Designing a nanobody against V-type ATP synthase subunit F

The target is V-type ATP synthase subunit F from Ignicoccus: MEEGKVYVITDDITCPLFRLIGASVVRTKDPEETMKALKELIKRPDVAMVMVSYDVAVGKEEEIRNLAAEISKPVITLIPGRVHKPPKLDPNKVLLRALGFG

The starting nanobody, numbered sequentially along its chain: QVQLVESGGGLVQAGGSLRLSCAASGRTSSINTMAWFRQAPGKEREFVAAVNRGGSTKYADSVKGRFTISRDNAKNTVFLQMNSLKPEDTAVYYCAASDDPALPRYDFMYQYWGQGTQVTVSS

The predicted pose of the binder on its target:
């Protein structure tokens, strides 16, 4: 199986860090599209990680965390949004930590 | 990075046929699935058909048996043969491309899009 693709589900396609790490971006407008996109991506054997912006996950955070705990691949993580209400963390810093850049 | 250019749209009488083409250029090595979507006035954009590099296809139920998607991998060109056209097929038809080989049906799974070509089916 081919491995290693990283996806970001977000409504903000302008974040330069996504391009820097070579992530593919799925642009969704709301949490319902986000759940559909996530369910499609977890079926792909070539996807290693899916990062989901809080901005497009409102009201679905618990469902996403539960799914992330149930499966070992892909790695699923929520990241703070850049433009909308990031509660505690800079999304660039979260992304860098997920990739091992402290 | 990838540009998609559609052609072949136009006006046709009900029961008639049209063939749409979409050529991809640029960094086409990242493309696996090419697809057609359509959007009628006042409606959401909907999936029509998709084909991946391996030649597997998927169709919306509303077009099965009437539309055929095909692809020339060497030219990175996808075609949509539309037969037995109905007035309800009237829409702007968009070509889209994705790195996902699984023939995704949702428009948000597609990274690259053409500008669209108008298809009008008169009764």
């Amino acid at each position: 199986m081919e491995e290693g693709k990283v996806y970001v589900i977000t409504d903000d396609i302008t974040c330069p860090l996504f391009r820097l790490i070579g992530a593919s971006v799925v642009r969704t407008k709301d949490p319902e599209e986000t759940m559909k996109a996530l369910k499609e991506l977890i079926k792909r054997p070539d996807v290693a990680m899916v990062m989901v912006s809080y901005d497009v996950a409102v009201g679905k955070e618990e469902e996403i965390r539960n799914l992330a705990a149930e499966i070992s691949k892909p790695v699923i993580t929520l990241i703070p949004g850049r433009v909308h209400k990031p509660p505690k963390l800079d999304p660039n810093k979260v992304l860098l930590r997920a990739l091992g850049f402290g | 990075q990838v540009q998609l250019v559609e052609s072949g749209g136009g006006l046709v009488q009900a029961g008639g046929s049209l063939r749409l083409s979409c050529a991809a250029s640029g960094r086409t090595s990242s493309i696996n699935t090419m697809a057609w979507f359509r959007q009628a006035p006042g409606k959401e954009r909907e999936f029509v058909a998709a084909v991946n590099r391996g030649g597997s296809t998927k169709y919306a139920d509303s077009v099965k048996g009437r539309f055929t998607i095909s692809r020339d991998n060497a030219k990175n060109t996808v075609f949509l043969q539309m037969n037995s056209l109905k007035p309800e097929d009237t829409a702007v038809y968009y070509c889209a491309a994705s790195d996902d080989p699984a023939l995704p049906r949702y428009d948000f799974m597609y990274q690259y899009w053409g500008q669209g070509t108008q298809v009008t089916v008169s009764s």

All structures and outcomes here are computed rather than measured, so real binding may differ.

1. What happens when the starting design, our first parent, takes the swaps D100S and F108N? In the binder's CDR3 loop, Asp100 forms a salt bridge with target Arg44, and Phe108 lies against target Val26, Thr28, Glu33, Lys36 and Ala37. The variant is expected to be a weaker binder. It cannot be placed reliably on the target, perhaps because a charge pair and a broad nonpolar contact go together.

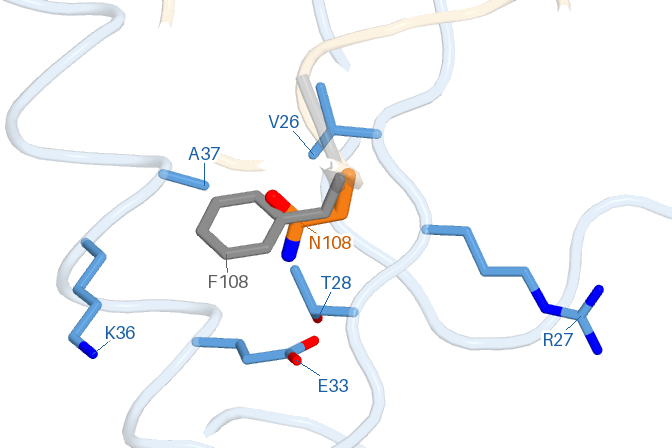
F108N, overlaid on the parent's pose near target Val26, Glu33 and Ala37, with the old side chain gray, the new one orange and target residues blue. In every panel, a dashed line is a polar contact in that particular model; a bond that most other predictions lack is treated as absent in the text.

2. How do D99M and Q111F fare? Binder Asp99 forms salt bridges with target Lys5 and Arg44 and a hydrogen bond with Tyr7, while binder Gln111 only grazes target Tyr7 and Val25. The modelled interaction gets weaker, and no dependable binding position emerges. Methionine cannot form salt bridges, a plausible cost, though either swap could be responsible.

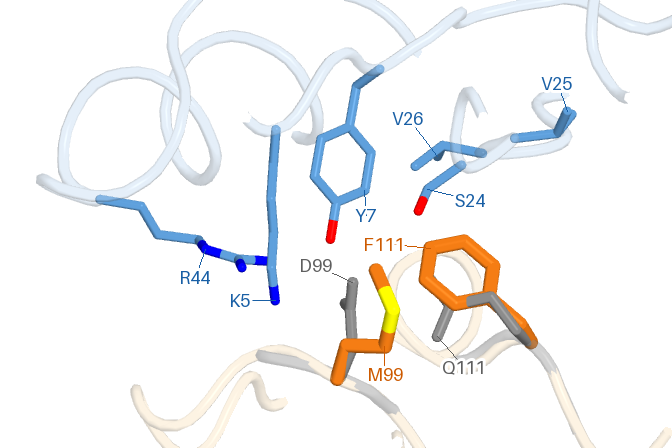
D99M and Q111F, overlaid on the parent's pose near target Lys5, Tyr7, Val25 and Arg44.

3. What about D100E with F108L, which keep the acid facing target Arg44 and a nonpolar group facing target Val26 and Ala37? The pair is predicted to be damaging, and the binder's placement becomes uncertain. A longer acid or a smaller hydrophobic group may fit this parent less well.

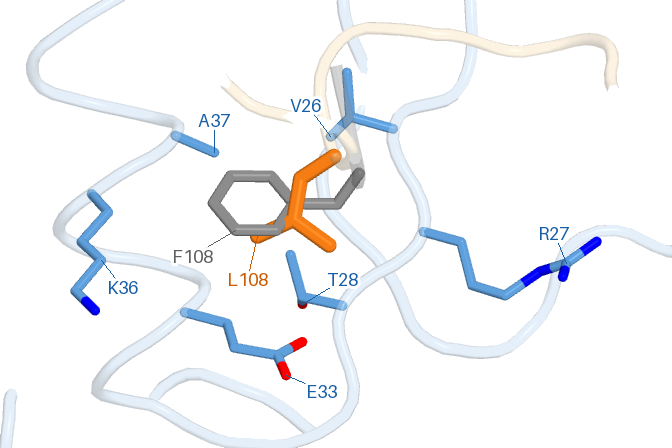
F108L beside target Val26, Thr28, Glu33 and Ala37.

4. What if D100W accompanies F108N, putting a large ring in place of target Arg44's acidic partner and an amide in place of the ring by target Ala37? The predicted effect is negative, with no trustworthy complex. Tryptophan can stack against arginine, but nothing here suggests that it makes up for the contacts removed.

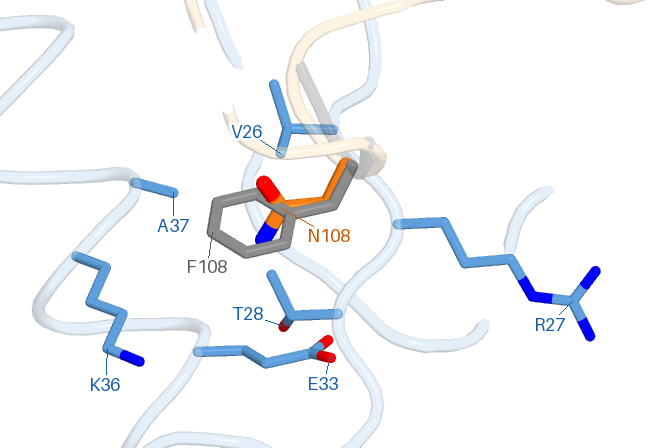
F108N, overlaid on the parent's pose near target Val26, Lys36 and Ala37.

5. How does the loop respond to D99E, A102G, Y106F and F108I? On the binder, Asp99 pairs with target Lys5 and Arg44, Ala102 has no lasting contact, Tyr106 rests against target Lys36 and Glu40, and Phe108 covers the patch around target Ala37. The modelled interaction gets weaker, and the arrangement is unresolved. Modest changes in shape and flexibility may add up, but no single swap can be blamed.

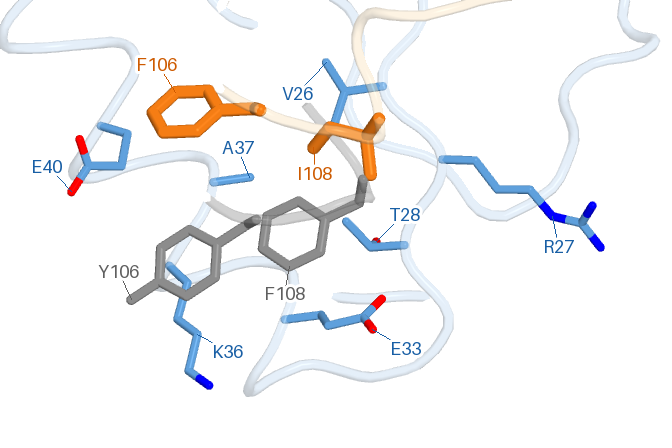
F108I and Y106F beside target Val26, Lys36, Ala37 and Glu40.

6. What do P101L and Y106W do? Binder Pro101 just brushes target Arg44, and binder Tyr106 lies along target Lys36 and Glu40. This variant is expected to be a weaker binder, and its position is unclear. Losing proline could loosen the loop, or tryptophan could be too bulky.

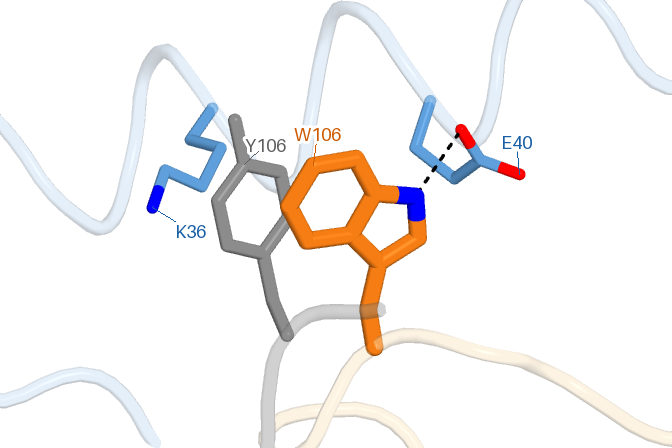
Y106W beside target Lys36 and Glu40.

7. Next come D99A and F108P: what follows from changing the acid that pairs with target Lys5 and Arg44 and the ring over target Val26 and Ala37? The predicted effect is negative, and the binder finds no convincing position. Both swaps remove contacting atoms, and proline may also distort the backbone.

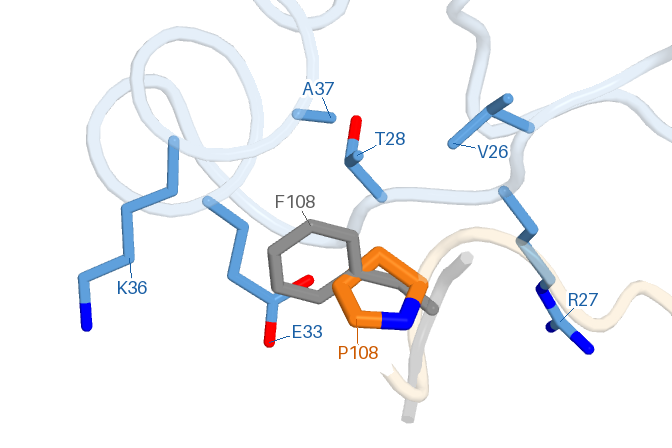
F108P beside target Val26, Thr28 and Ala37.

8. Where do D99E, P104F, Y106F and M109L lead? Binder Asp99 pairs with target Lys5 and Arg44, and binder Pro104 has no regular partner. Binder Tyr106 meets target Lys36 and Glu40, while binder Met109 sits against target Ala37, Glu40 and Leu41. The combination is predicted to be damaging. With no reliable complex to inspect, the cause stays open.

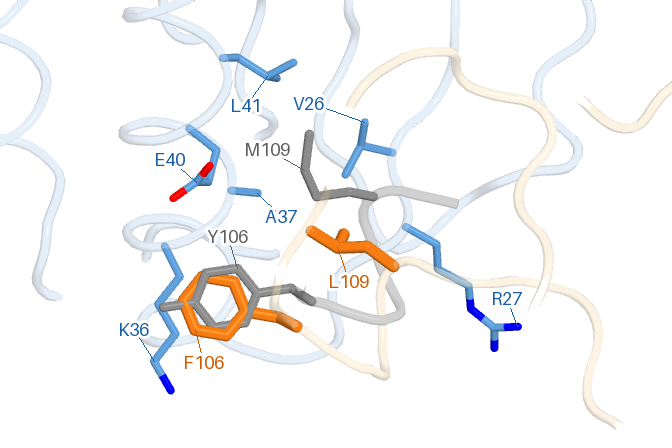
M109L and Y106F beside target Lys36, Ala37, Glu40 and Leu41.

9. What happens with D99Q and D100N, which turn the binder's acids facing target Lys5 and Arg44 into amides? The modelled interaction gets weaker, and docking becomes doubtful. Amides can form hydrogen bonds but not salt bridges, which suggests that this basic patch prefers negative charge.

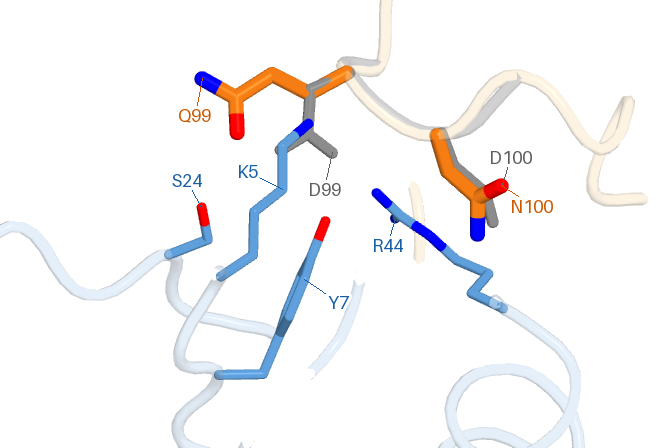
D99Q and D100N, overlaid on the parent's pose near target Lys5, Tyr7 and Arg44.

10. What does F108N do alone, replacing the ring that spans target Val26, Thr28, Glu33, Lys36 and Ala37? It is predicted to be damaging, again leaving the placement uncertain. This parent probably needs nonpolar bulk there, and the swap could by itself account for variants 1 and 4.

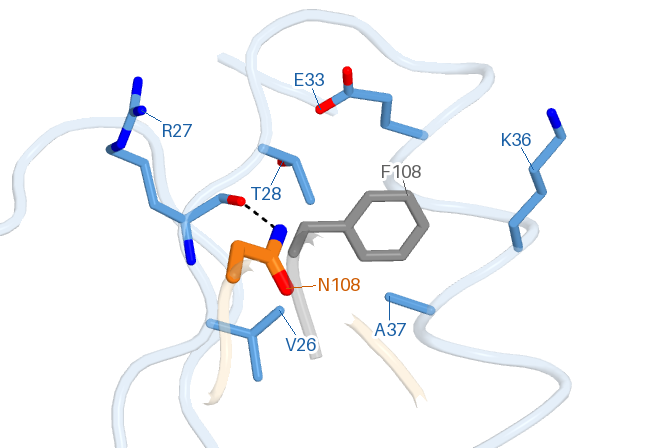
F108N beside target Val26, Glu33, Lys36 and Ala37.

11. And P104E alone, at a binder position with no consistent target contact? The predicted effect is negative, with no well-defined complex. Contacts do not explain this, though proline may help shape this parent's loop.

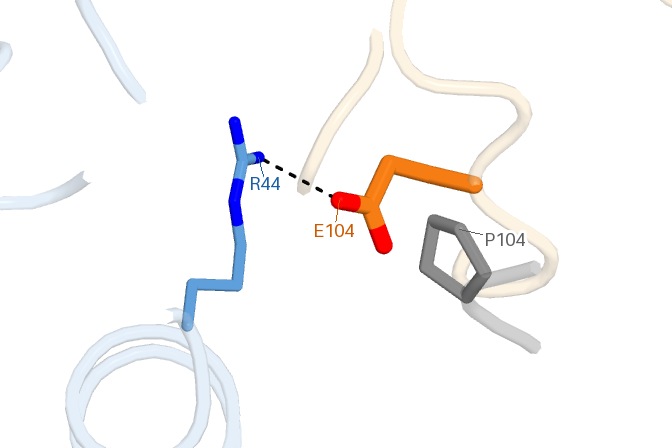
P104E near target Arg44.

12. How do P101D, Y106L, F108L and M109F fare together? Binder Pro101 grazes target Arg44, and binder Tyr106, Phe108 and Met109 line the target helix from Glu33 to Leu41. The variant is expected to be a stronger binder and becomes the parent. The binder shifts, and its Phe109 reaches target Tyr7 and Val26 as well as Ala37, Glu40 and Leu41. Binder Leu106 keeps target Lys36, and binder Leu108 keeps only target Glu33. Binder Asp101 forms a salt bridge with target Lys5, despite the like charge of target Asp46 nearby. Binder Asp99 loses its bonds, while Asp100 takes over those to target Lys5 and Tyr7, and binder Gln111 hydrogen-bonds to the target's Val25 backbone. A ring between helix and strand, plus the added acid, may explain the gain, but the swaps share the credit.

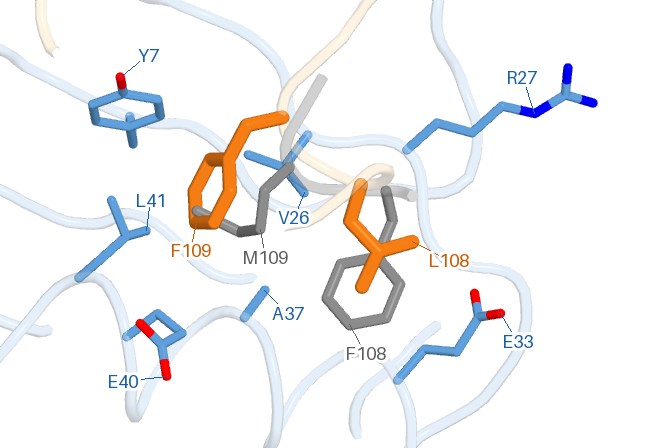
F108L and M109F beside target Tyr7, Val26, Glu33, Ala37 and Leu41.

13. What does A102Y do, where the binder's alanine only skims target Lys5, Arg44 and Asp46? The modelled interaction gets stronger, and the swap is carried forward. Binder Tyr102 lies against the target's Arg44, Pro45 and Asp46 loop, although binder Gln111 loses its backbone hydrogen bond. The flat ring probably covers surface that alanine could hardly reach.

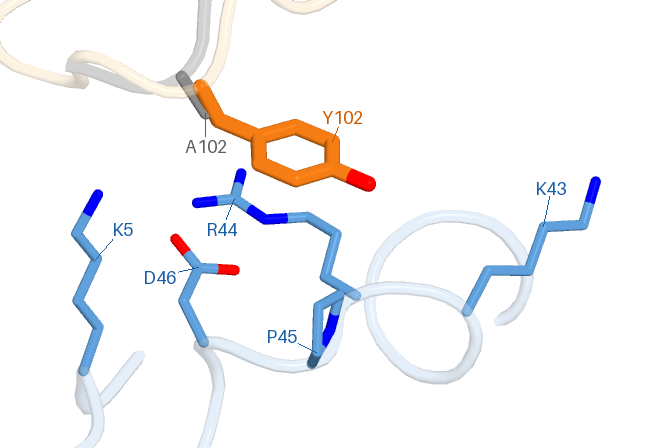
A102Y beside target Arg44, Pro45 and Asp46.

14. What about D100R and L108I? Binder Asp100 now bonds with target Lys5, Arg44 and Tyr7, close to Asp46, and binder Leu108 touches target Glu33. This variant is expected to be a much weaker binder, with no credible placement. Charge reversal beside two basic residues is the likely reason, though isoleucine may contribute.

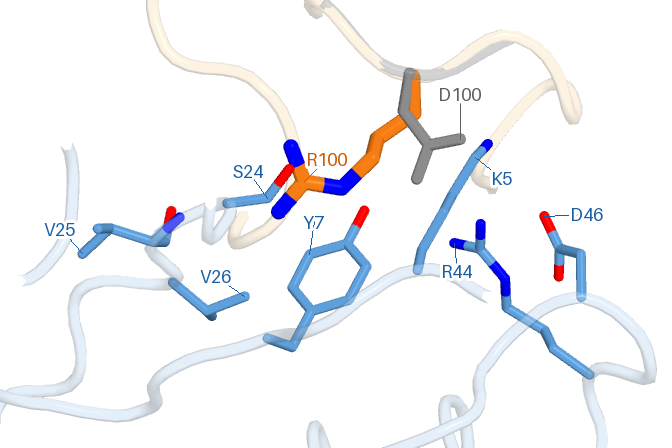
D100R, overlaid on the parent's pose near target Lys5, Tyr7, Arg44 and Asp46.

15. How do R105S and L108Y change things, when binder Arg105 has no stable contact and binder Leu108 meets only target Glu33? The predicted effect is strongly negative. Binder Tyr108 reaches target Val26, Glu33 and Ala37, while binder Ser105 stays unengaged. Binder Asp99 and Gln111 gain hydrogen bonds to target Ser24 and the Val25 backbone, but binder Leu106 loses target Lys36. These contacts do not explain so large a drop, and adding contacts clearly need not help.

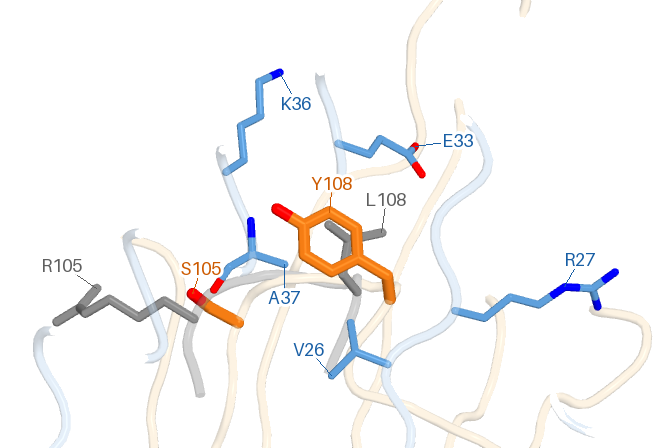
L108Y and R105S, with target Val26, Glu33, Lys36 and Ala37.

16. What comes of Y102W with P104E? Binder Tyr102 covers the target's Arg44 to Asp46 loop, and binder Pro104 still has no regular partner. The pair is predicted to be advantageous and is kept. Binder Trp102 covers the same loop, and binder Glu104 forms a salt bridge with target Arg44, despite nearby target Glu40. Binder Asp100 also nestles against target Lys5, and binder Asp99 and Gln111 hydrogen-bond to target Ser24 and the Val25 backbone. P104E was unfavorable in variant 11, so either the shifted pose suits it or tryptophan outweighs its cost.

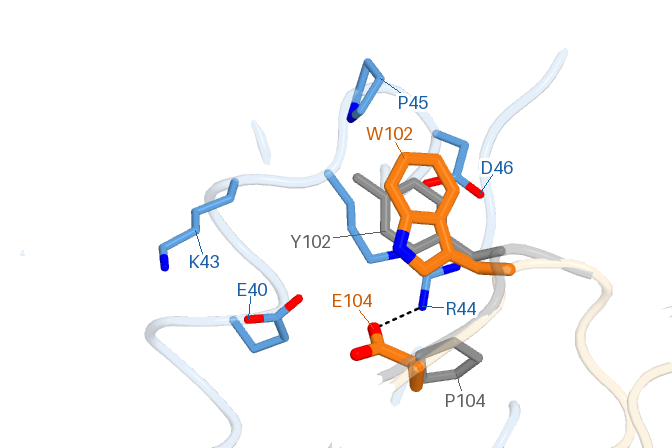
Y102W and P104E beside target Glu40, Arg44, Pro45 and Asp46.

Variant 16 is the best overall, combining the swaps of variants 12, 13 and 16. It is expected to be a much stronger binder than the start, with a confidently modelled interface: QVQLVESGGGLVQAGGSLRLSCAASGRTSSINTMAWFRQAPGKEREFVAAVNRGGSTKYADSVKGRFTISRDNAKNTVFLQMNSLKPEDTAVYYCAASDDDWLERLDLFYQYWGQGTQVTVSS

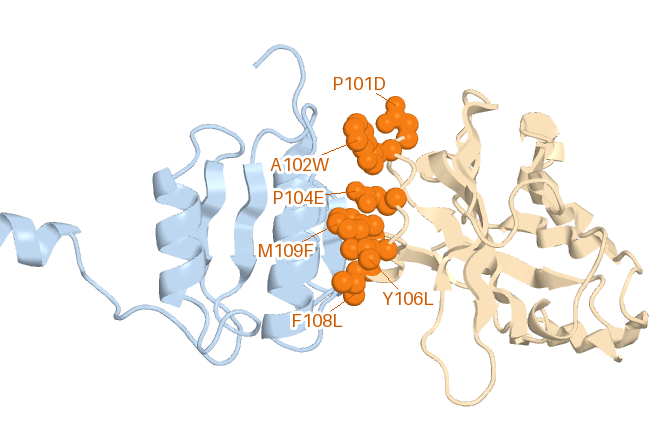
The final complex, with the target pale blue, the binder pale orange and side chains that differ from the start as orange spheres.

For this target, the predictions favor acids facing its Lys5 and Arg44, supplied by binder Asp100, Asp101 and Glu104, with Asp100 also bonding to target Tyr7. They favor an aromatic ring at binder position 102 over the target's Pro45 loop, the one gain traced to a single swap. The best design also sets Phe109 among target Tyr7, Val26, Ala37 and Leu41, and leucines at 106 and 108 along the target helix. Polar side chains at binder positions 99 and 111 hydrogen-bond to the target strand at Ser24 and Val25.

The predictions argue against neutralizing the binder's acids or reversing the charge at 100, against asparagine at 108 in the starting pose, and against pairing Tyr108 with Ser105 in the shifted one. A swap's predicted value may depend on its neighbors, so it is worth retesting once the pose changes.